The starting design is a 63-residue minibinder modelled against L-2-amino-thiazoline-4-carboxylic acid hydrolase from a Thermoproteota archaeon. The target sequence may cover just one domain.

Target sequence: MELGQQAQLRAEEAARIYAEIAERAFFKHTLDELRKVVGTKAAAVLVFRIVKTSMREAVEEVLPRGMVRDPLDAMMLCYKLFAAAGFPFEVEVVSDNTFRVAKCPHYRFTGRDPVACVACAATKAGALEALTGRSVAVVLEDGTRLGPRDAEIVVRRLTHMPSGDKYCTFKLELPREAGSKGEG

Starting design: MKKIKKFNAKSFLFFFFLNFLEQLLDVLIPLSPGNPKERKKYQKRRDSFRKKKKEWRKLFKKR

In silico complex, binder last:
């Protein structure tokens, strides 16, 4: 009993350390090192791909794929998962397809290098794919697209705190459904 | 309400970290030098992380 409790406590300490190492890897070191080899744009794309796949598969290990139908509901659950993992965001729902982040736990990295927010975009996209079962892309303020061209869900970043805005504001789009209705 | 238990968060983080290492090596293997011996070393390291992930999955599933 006492040995099992100690093993559990050490597993909890290890998980916290892994979270800190993972945060530095995602938001600083991997981007910095890849940038030196392939340049900023390519490095950002690679970081996005690495982190998105990693997050999607991790969520699928602990929650059933496709368990949340509505994209906004899935995003709010995603932020609850992040908070439970030690990364609380301050998030506000603005409308049925729009939310904003007022406080980001990763700002100590992204404030110094706003390109690092591709890792944040990737965690959202990966978790959202796992929770909804639908493909996800992210479109940044300048029109830069990360992820599949034909994604079923698009997360559009409208404003960006590290770039000087008060909030990171995101709009969730369903281009196939909107396109179908728009043709009529 | 969906229950996000403390244990599930730890398993989530552990899978995320191992997945990240595996994916990072998958990206790095094609960028490595053309030396087949060095490329094989990276592949062995990736396979080791896959094995650790399998072992952890078994422990998680036994709950």
């Amino acid at each position: 009993m006492e040995l099992g409790q100690q093993a559990q406590l050490r597993a909890e300490e290890a998980a916290r350390i892994y979270a800190e190492i993972a945060e530095r890897a995602f938001f600083k070191h991997t981007l910095d090192e890849l940038r030196k080899v392939v340049g900023t744009k390519a490095a950002a794309v690679l970081v996005f791909r690495i982190v998105k796949t990693s997050m999607r598969e991790a969520v699928e290990e602990v929650l059933p794929r496709g368990m949340v139908r509505d994209p906004l509901d899935a995003m709010m659950l995603c932020y609850k998962l992040f908070a439970a993992a030690g990364f609380p965001f301050e998030v506000e729902v603005v409308s049925d397809n729009t939310f904003r982040v007022a406080k980001c736990p990763h700002y100590r990295f992204t404030g110094r290098d706003p390109v690092a927010c591709v890792a944040c975009a990737a965690t959202k996209a990966g978790a959202l794919e796992a929770l909804t079962g639908r493909s996800v892309a992210v479109v940044l303020e300048d029109g830069t697209r990360l992820g599949p061209r034909d994604a079923e869900i698009v997360v559009r970043r409208l404003t960006h705190m590290p770039s000087g805005d008060k909030y990171c504001t995101f709009k969730l789009e369903l281009p196939r459904e909107a396109g179908s209705k728009g043709e009529g | 309400m969906k229950k996000i238990k403390k244990f599930n968060a730890k398993s989530f983080l552990f899978f995320f970290f191992l997945n990240f290492l595996e994916q990072l090596l998958d990206v790095l293997i094609p960028l490595s030098p053309g030396n087949p011996k060095e490329r094989k070393k990276y592949q062995k390291r990736r396979d080791s992380f896959r094995k650790k992930k399998k072992e952890w999955r078994k422990l998680f599933k036994k709950r």

The binder lays its phenylalanine-rich first helix across a mostly helical surface. Binder F12 sits against target M55, A58, V59, V62 and A85, while binder F16 and F20 flank target F26. Near the N-terminus, binder I4 rests on target L77, K80 and L81. From the second helix, binder R57 forms a salt bridge with target E61.

All structures and outcomes here are computed, and none has been confirmed by experiment. Each variant is built on the working design, the best so far, and compared with it.

## Variant 1: positions 10, 17 and 23

If K to N at position 10, F to I at 17 and Q to N at 23 are tested together, they should come out ahead of the starting design. Binder N23 trades packing on target I50 and T53 for a hydrogen bond to S54, which its shorter amide may be better placed to make. Binder I17 keeps target Y18 and A22 but releases I21, and binder N10 keeps the lysine's partners. All three changes carry forward, their separate contributions unknown.

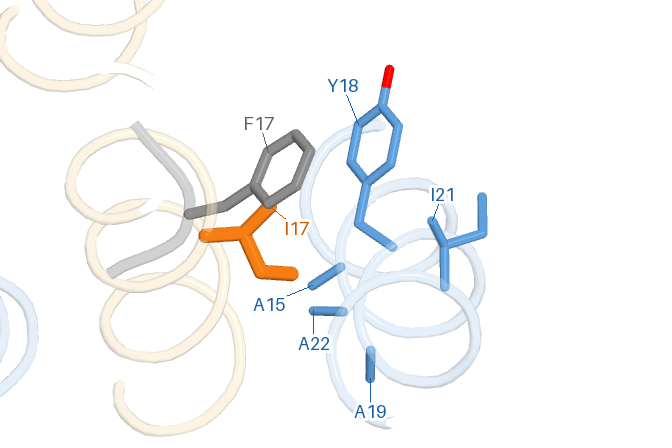
F to I at position 17 near target Y18, I21 and A22, with the old side chain gray, the new one orange and target residues blue. Here and below, any dashes link polar atoms that lie close in one sampled model; a bond that most other predictions lack is treated as absent in the text.

## Variant 2: positions 11, 17, 20 and 63

The predicted effect of S to I at position 11, I to M at 17, F to W at 20 and R to F at 63 is severely detrimental. The model cannot place this variant reliably. Binder F20 fits among target F26, T30, I50 and V51, where tryptophan may be the wrong shape, though the other changes could contribute.

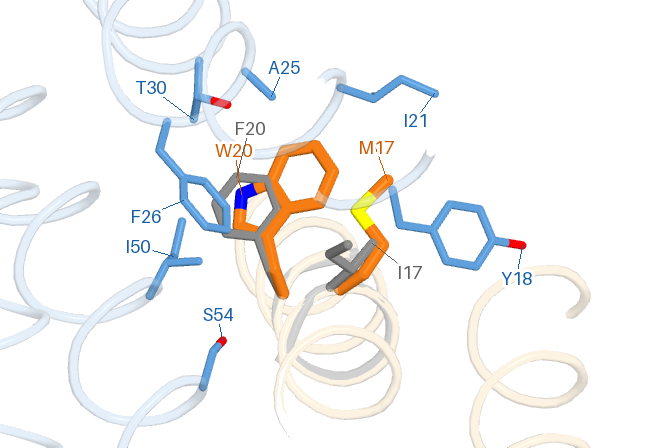
F to W at position 20 and I to M at 17, near target Y18, F26 and I50.

## Variant 3: positions 20, 59, 62 and 63

With F to L at position 20, L to F at 59, K to V at 62 and R to K at 63, predicted binding trails the working design by far. No dependable pose emerges. The last three positions have little or no target contact, so suspicion falls on position 20, where leucine stays hydrophobic but lacks the flat ring.

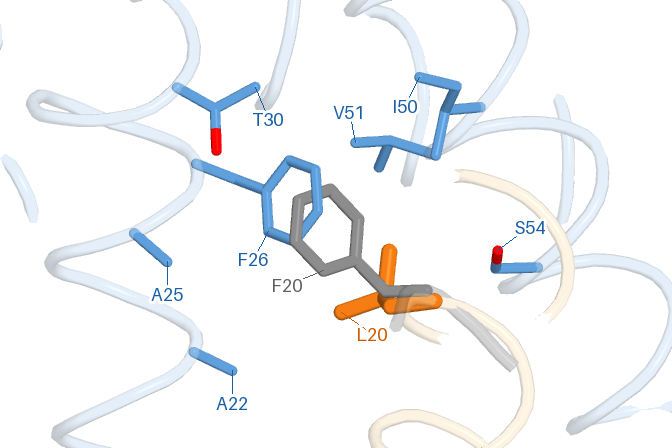
F to L at position 20, near target F26, T30, I50 and V51.

## Variant 4: positions 4, 6, 15 and 20

If tested, I to L at position 4, K to S at 6, and F to M at both 15 and 20 should fall far behind. The placement is again uncertain. Binder F15 covers target A58, E61 and V62, and flexible methionines may poorly replace this ring and that of binder F20.

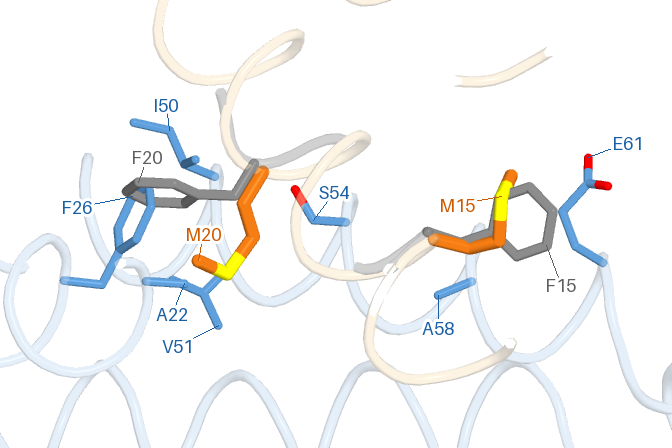
F to M at positions 20 and 15, near target F26, I50, A58 and E61.

## Variant 5: positions 7, 14 and 15

The computed effect of F to M at position 7, F to I at 14 and F to K at 15 is strongly unfavorable, and the complex is poorly defined. These changes remove the rings lying against target Q8, Y18 and the A58–V62 stretch. Lysine could in principle pair with target E61, but that is unlikely to repay so much lost nonpolar surface.

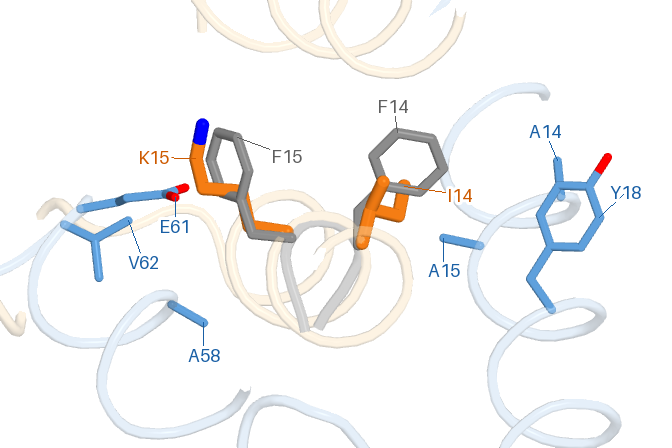
F to K at position 15 and F to I at 14, near target Y18, A58, E61 and V62.

## Variant 6: positions 7, 9, 12 and 60

Modelled binding with F to M at position 7, A to S at 9, F to D at 12 and F to V at 60 lags far behind the working design. There is no trustworthy pose. Binder F12 fills a hydrophobic pocket that includes target M55, V59, L81 and F82. Burying aspartate there would strip water from a charge, making it the likeliest cause.

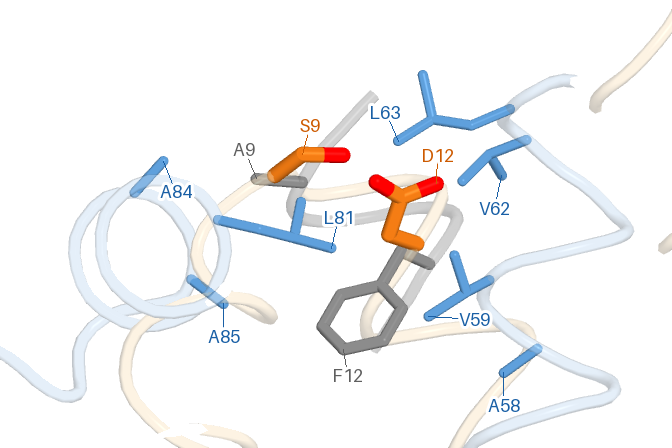
F to D at position 12 and A to S at 9, laid onto the earlier design's pose near target V59, L81 and A85.

## Variant 7: position 19

If N to L at position 19 is tested alone, it should come out ahead. Leucine gives up the side-chain hydrogen bond to the target's S54 backbone, keeps the bond from its own backbone, and extends its packing to target E57 and A58. Binder N23 also gains a hydrogen bond to target E57. The new contacts appear to outweigh the lost bond, and leucine joins the working design.

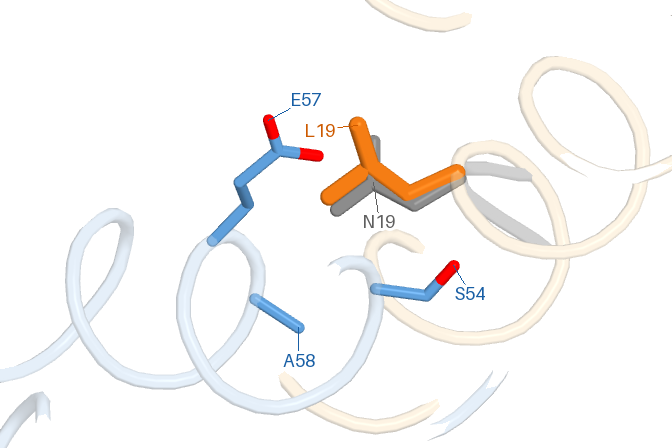
N to L at position 19, near target S54, E57 and A58.

## Variant 8: positions 19, 21, 27 and 32

The expected effect of L to S at position 19, L to Y at 21, V to T at 27 and S to F at 32 is favorable. Binder S19 packs less widely than leucine but hydrogen-bonds to target E57, so this spot seems to accept either kind of contact. Binder Y21 only grazes the target, T27 keeps target I50 but loses L46, and F32 finds no lasting partner. A salt bridge appears between binder K53 and target E57. All four changes are kept.

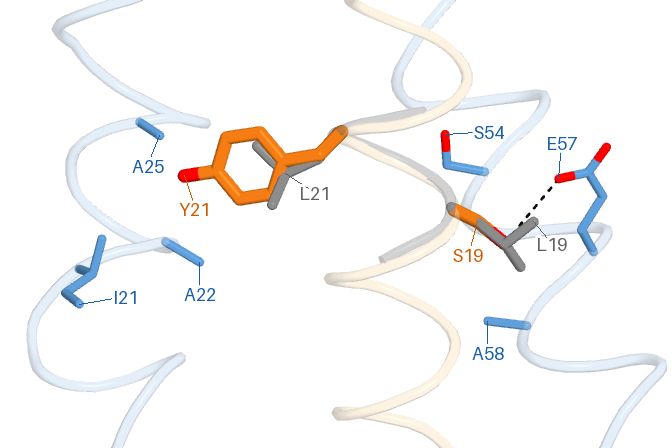
L to S at position 19 and L to Y at 21, near target A22, A25, S54 and E57.

## Variant 9: positions 24, 53 and 56

With L to Y at position 24, K to R at 53 and W to F at 56, predicted binding surpasses the working design. Binder Y24 reaches target T30 as well as I50, plausibly extending the hydrophobic contact. Binder R53 moves its salt bridge from target E57 to E61, while the smaller F56 holds target A7 and R10 but leaves A11. The three are adopted together.

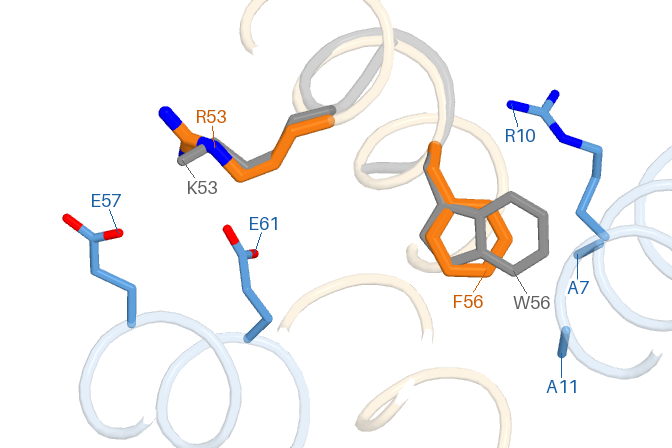
W to F at position 56 and K to R at 53, near target A7, R10, E57 and E61.

## Variant 10: positions 7, 12, 15 and 57

If tested, F to A at position 7, F to H at 12, F to Y at 15 and R to E at 57 should land far behind. The model finds no convincing placement. Histidine brings polar atoms into the pocket around target M55 and L81, and binder E57 puts a like charge where arginine paired with target E61. Either could hurt, as could altering the other two rings.

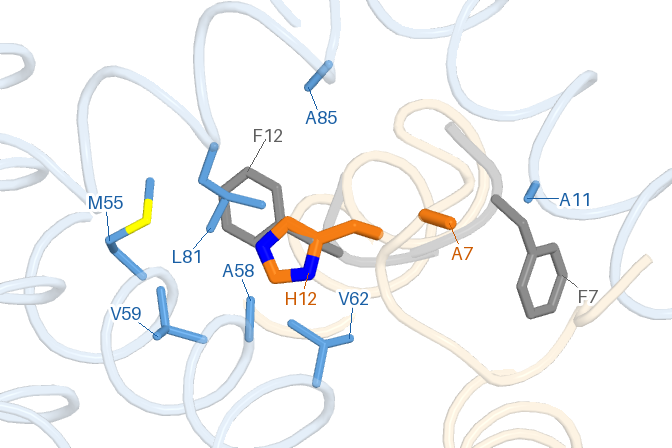
F to H at position 12 and F to A at 7, laid onto the earlier design's pose near target A11, M55 and L81.

## Variant 11: positions 1, 25, 38 and 62

The modelled effect of M to L at position 1, L to Y at 25, E to K at 38 and K to A at 62 is beneficial. Their own contacts do not explain it: position 1 still brushes target K80, position 62 still meets target L3, and the others stay off the interface. Elsewhere, binder L31 picks up target V37 and binder L59 picks up target A7. All four carry forward.

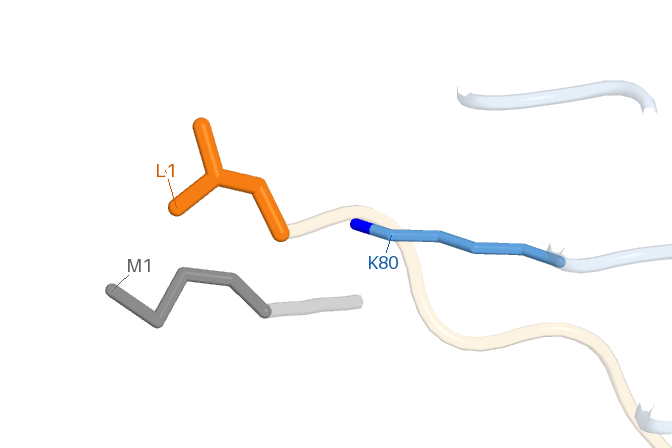
M to L at position 1, beside target K80.

## Variant 12: positions 17, 20, 23 and 60

Computed binding with I to S at position 17, F to A at 20, N to I at 23 and F to E at 60 trails the working design. Binder A20 retains only target F26, S17 loses target Y18, and E60 leaves target V62. Binder I23 swaps hydrogen bonds for packing on target I50, T53 and S54. Lost hydrophobic contact probably matters, although a pose survives here without the ring at 20.

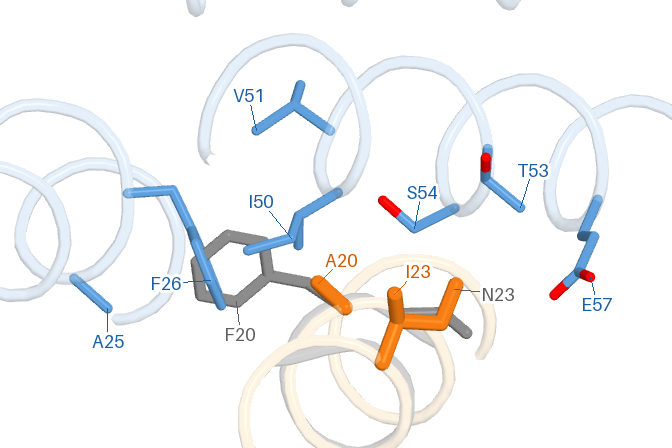
F to A at position 20 and N to I at 23, near target F26, I50, S54 and E57.

## Variant 13: positions 7, 16, 19 and 24

If tested, F to Y at positions 7 and 16, S to N at 19 and Y to V at 24 should come out behind. Binder Y7 disengages, N19 lacks serine's bond to target E57, and V24 falls short of target L34. Binder Y16 keeps target F26, V51, S54 and M55, but its hydroxyl may be costly among these mostly nonpolar neighbors.

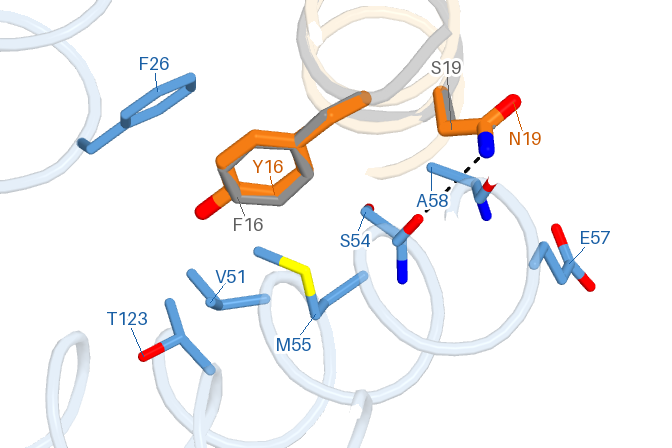
F to Y at position 16 and S to N at 19, near target F26, M55, S54 and E57.

## Variant 14: positions 13, 15 and 16

The predicted effect of L to W at position 13, F to L at 15 and F to Y at 16 is very damaging. The binder shifts, and its I4 loses target K80, L81 and A84. Binder L15 keeps only target E61, and Y16 loses target V51. Binder W13 trades target A14 and F87 for A19, A22 and A85, and its bulk may help displace the helix.

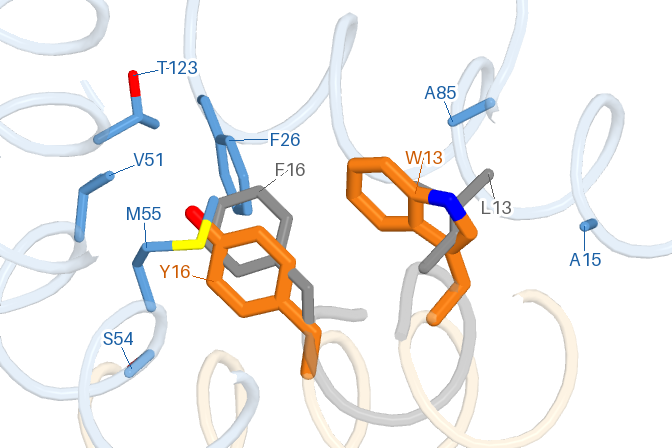
F to Y at position 16 and L to W at 13, near target A15, F26, M55 and A85.

## Variant 15: positions 17, 32, 53 and 57

With I to V at position 17, F to L at 32, R to Q at 53 and R to F at 57, expected binding falls far short. Both salt bridges to target E61 disappear, a plausible major cost. Binder V17 holds only target Y18, binder L32 loses the contact phenylalanine has by now made with target V37, and binder I4 loses packing again.

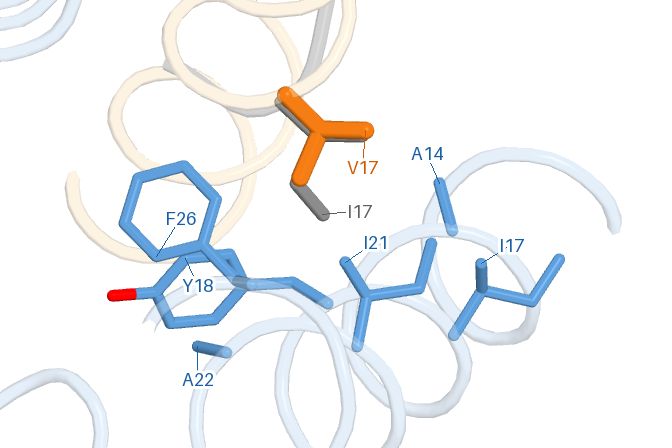
I to V at position 17, near target I17, Y18 and A22.

## Variant 16: positions 1, 15 and 19

If tested, L to F at position 1, F to V at 15 and S to P at 19 should finish well behind, by a large margin. The pose moves. Binder F1 reaches target L77, but V15 keeps only target A58, and P19 loses the hydrogen bonds to target S54 and E57. Proline has no backbone NH and may also distort the helix.

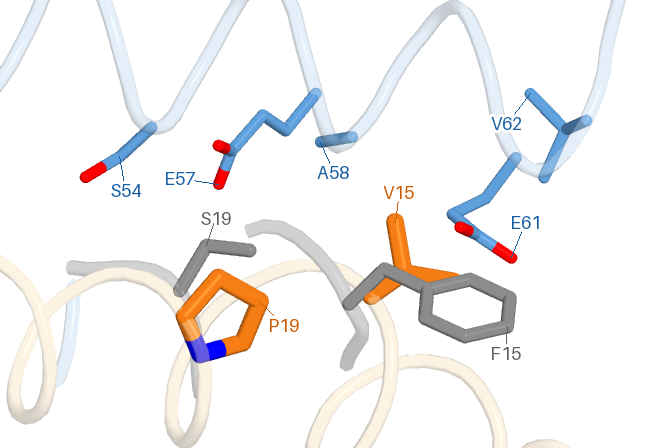
F to V at position 15 and S to P at 19, near target S54, E57, A58 and V62.

## Variant 17: position 28

The computed effect of L to R at position 28 alone is sharply negative, leaving no reliable pose. The leucine makes only glancing contact with target L34, so the interface does not explain this. It may instead support the binder's own fold.

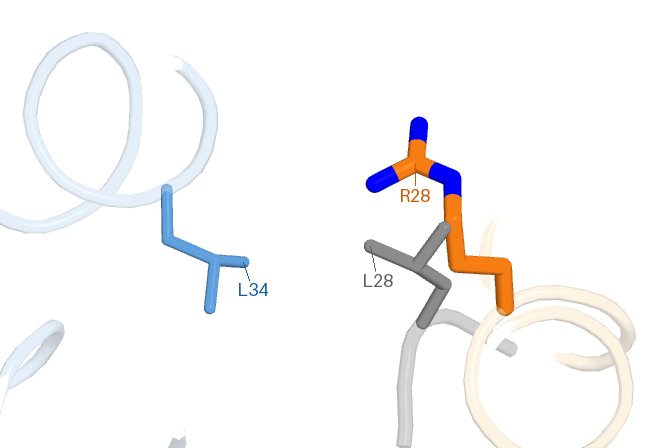
L to R at position 28, beside target L34.

## Variant 18: position 10

Predicted binding with N to Q at position 10 resembles that of the working design. The longer amide keeps target A11 and adds E12, while binder K6 loses its hydrogen bond to the backbone of target A84. Gains and losses seem to cancel, and asparagine stays.

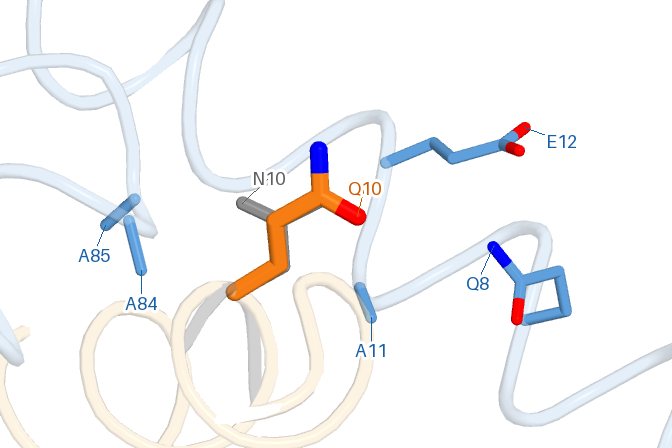
N to Q at position 10, near target Q8, A11 and E12.

## The resulting design

The best design is variant 11, which also carries the changes of variants 1, 8 and 9, with serine replacing variant 7's leucine. It is predicted to bind far better than the start, with a confidently modelled interface.

Final design: LKKIKKFNANSFLFFFILSFYENYYDTLIPLFPGNPKKRKKYQKRRDSFRKKRKEFRKLFKAR

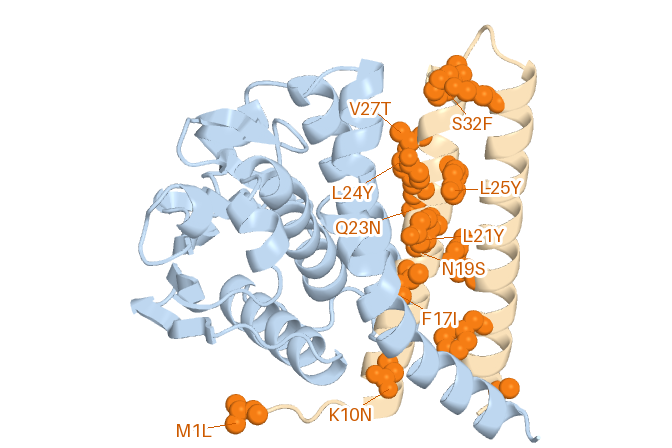
The whole final complex, with the target pale blue, the binder pale orange and side chains that differ from the start as orange spheres.

## What this target wants

The predictions favor a helix with phenylalanines at binder positions 12, 15, 16 and 20. Position 12 fills the pocket around target M55, V59 and L81, position 15 covers target A58 to V62, and positions 16 and 20 meet target F26 and V51. Every variant altering one of them is predicted to bind less well, though always alongside other changes. The same holds for binder F7.

Around that core, the models favor isoleucine at binder position 17 against target Y18 and A22, and tyrosine at 24 against target T30, L34 and I50. Small polar side chains, binder S19 and N23, suit target S54 and E57, although leucine also serves at 19. Arginines at 53 and 57 complement target E61, and position 10 accepts either asparagine or glutamine.

The predictions argue against polar or charged groups at binder position 12, tyrosine at 16, proline at 19 and giving up the positive charges facing target E61. They also disfavor arginine at 28, the one setback traced to a single change, despite how little that position touches the target.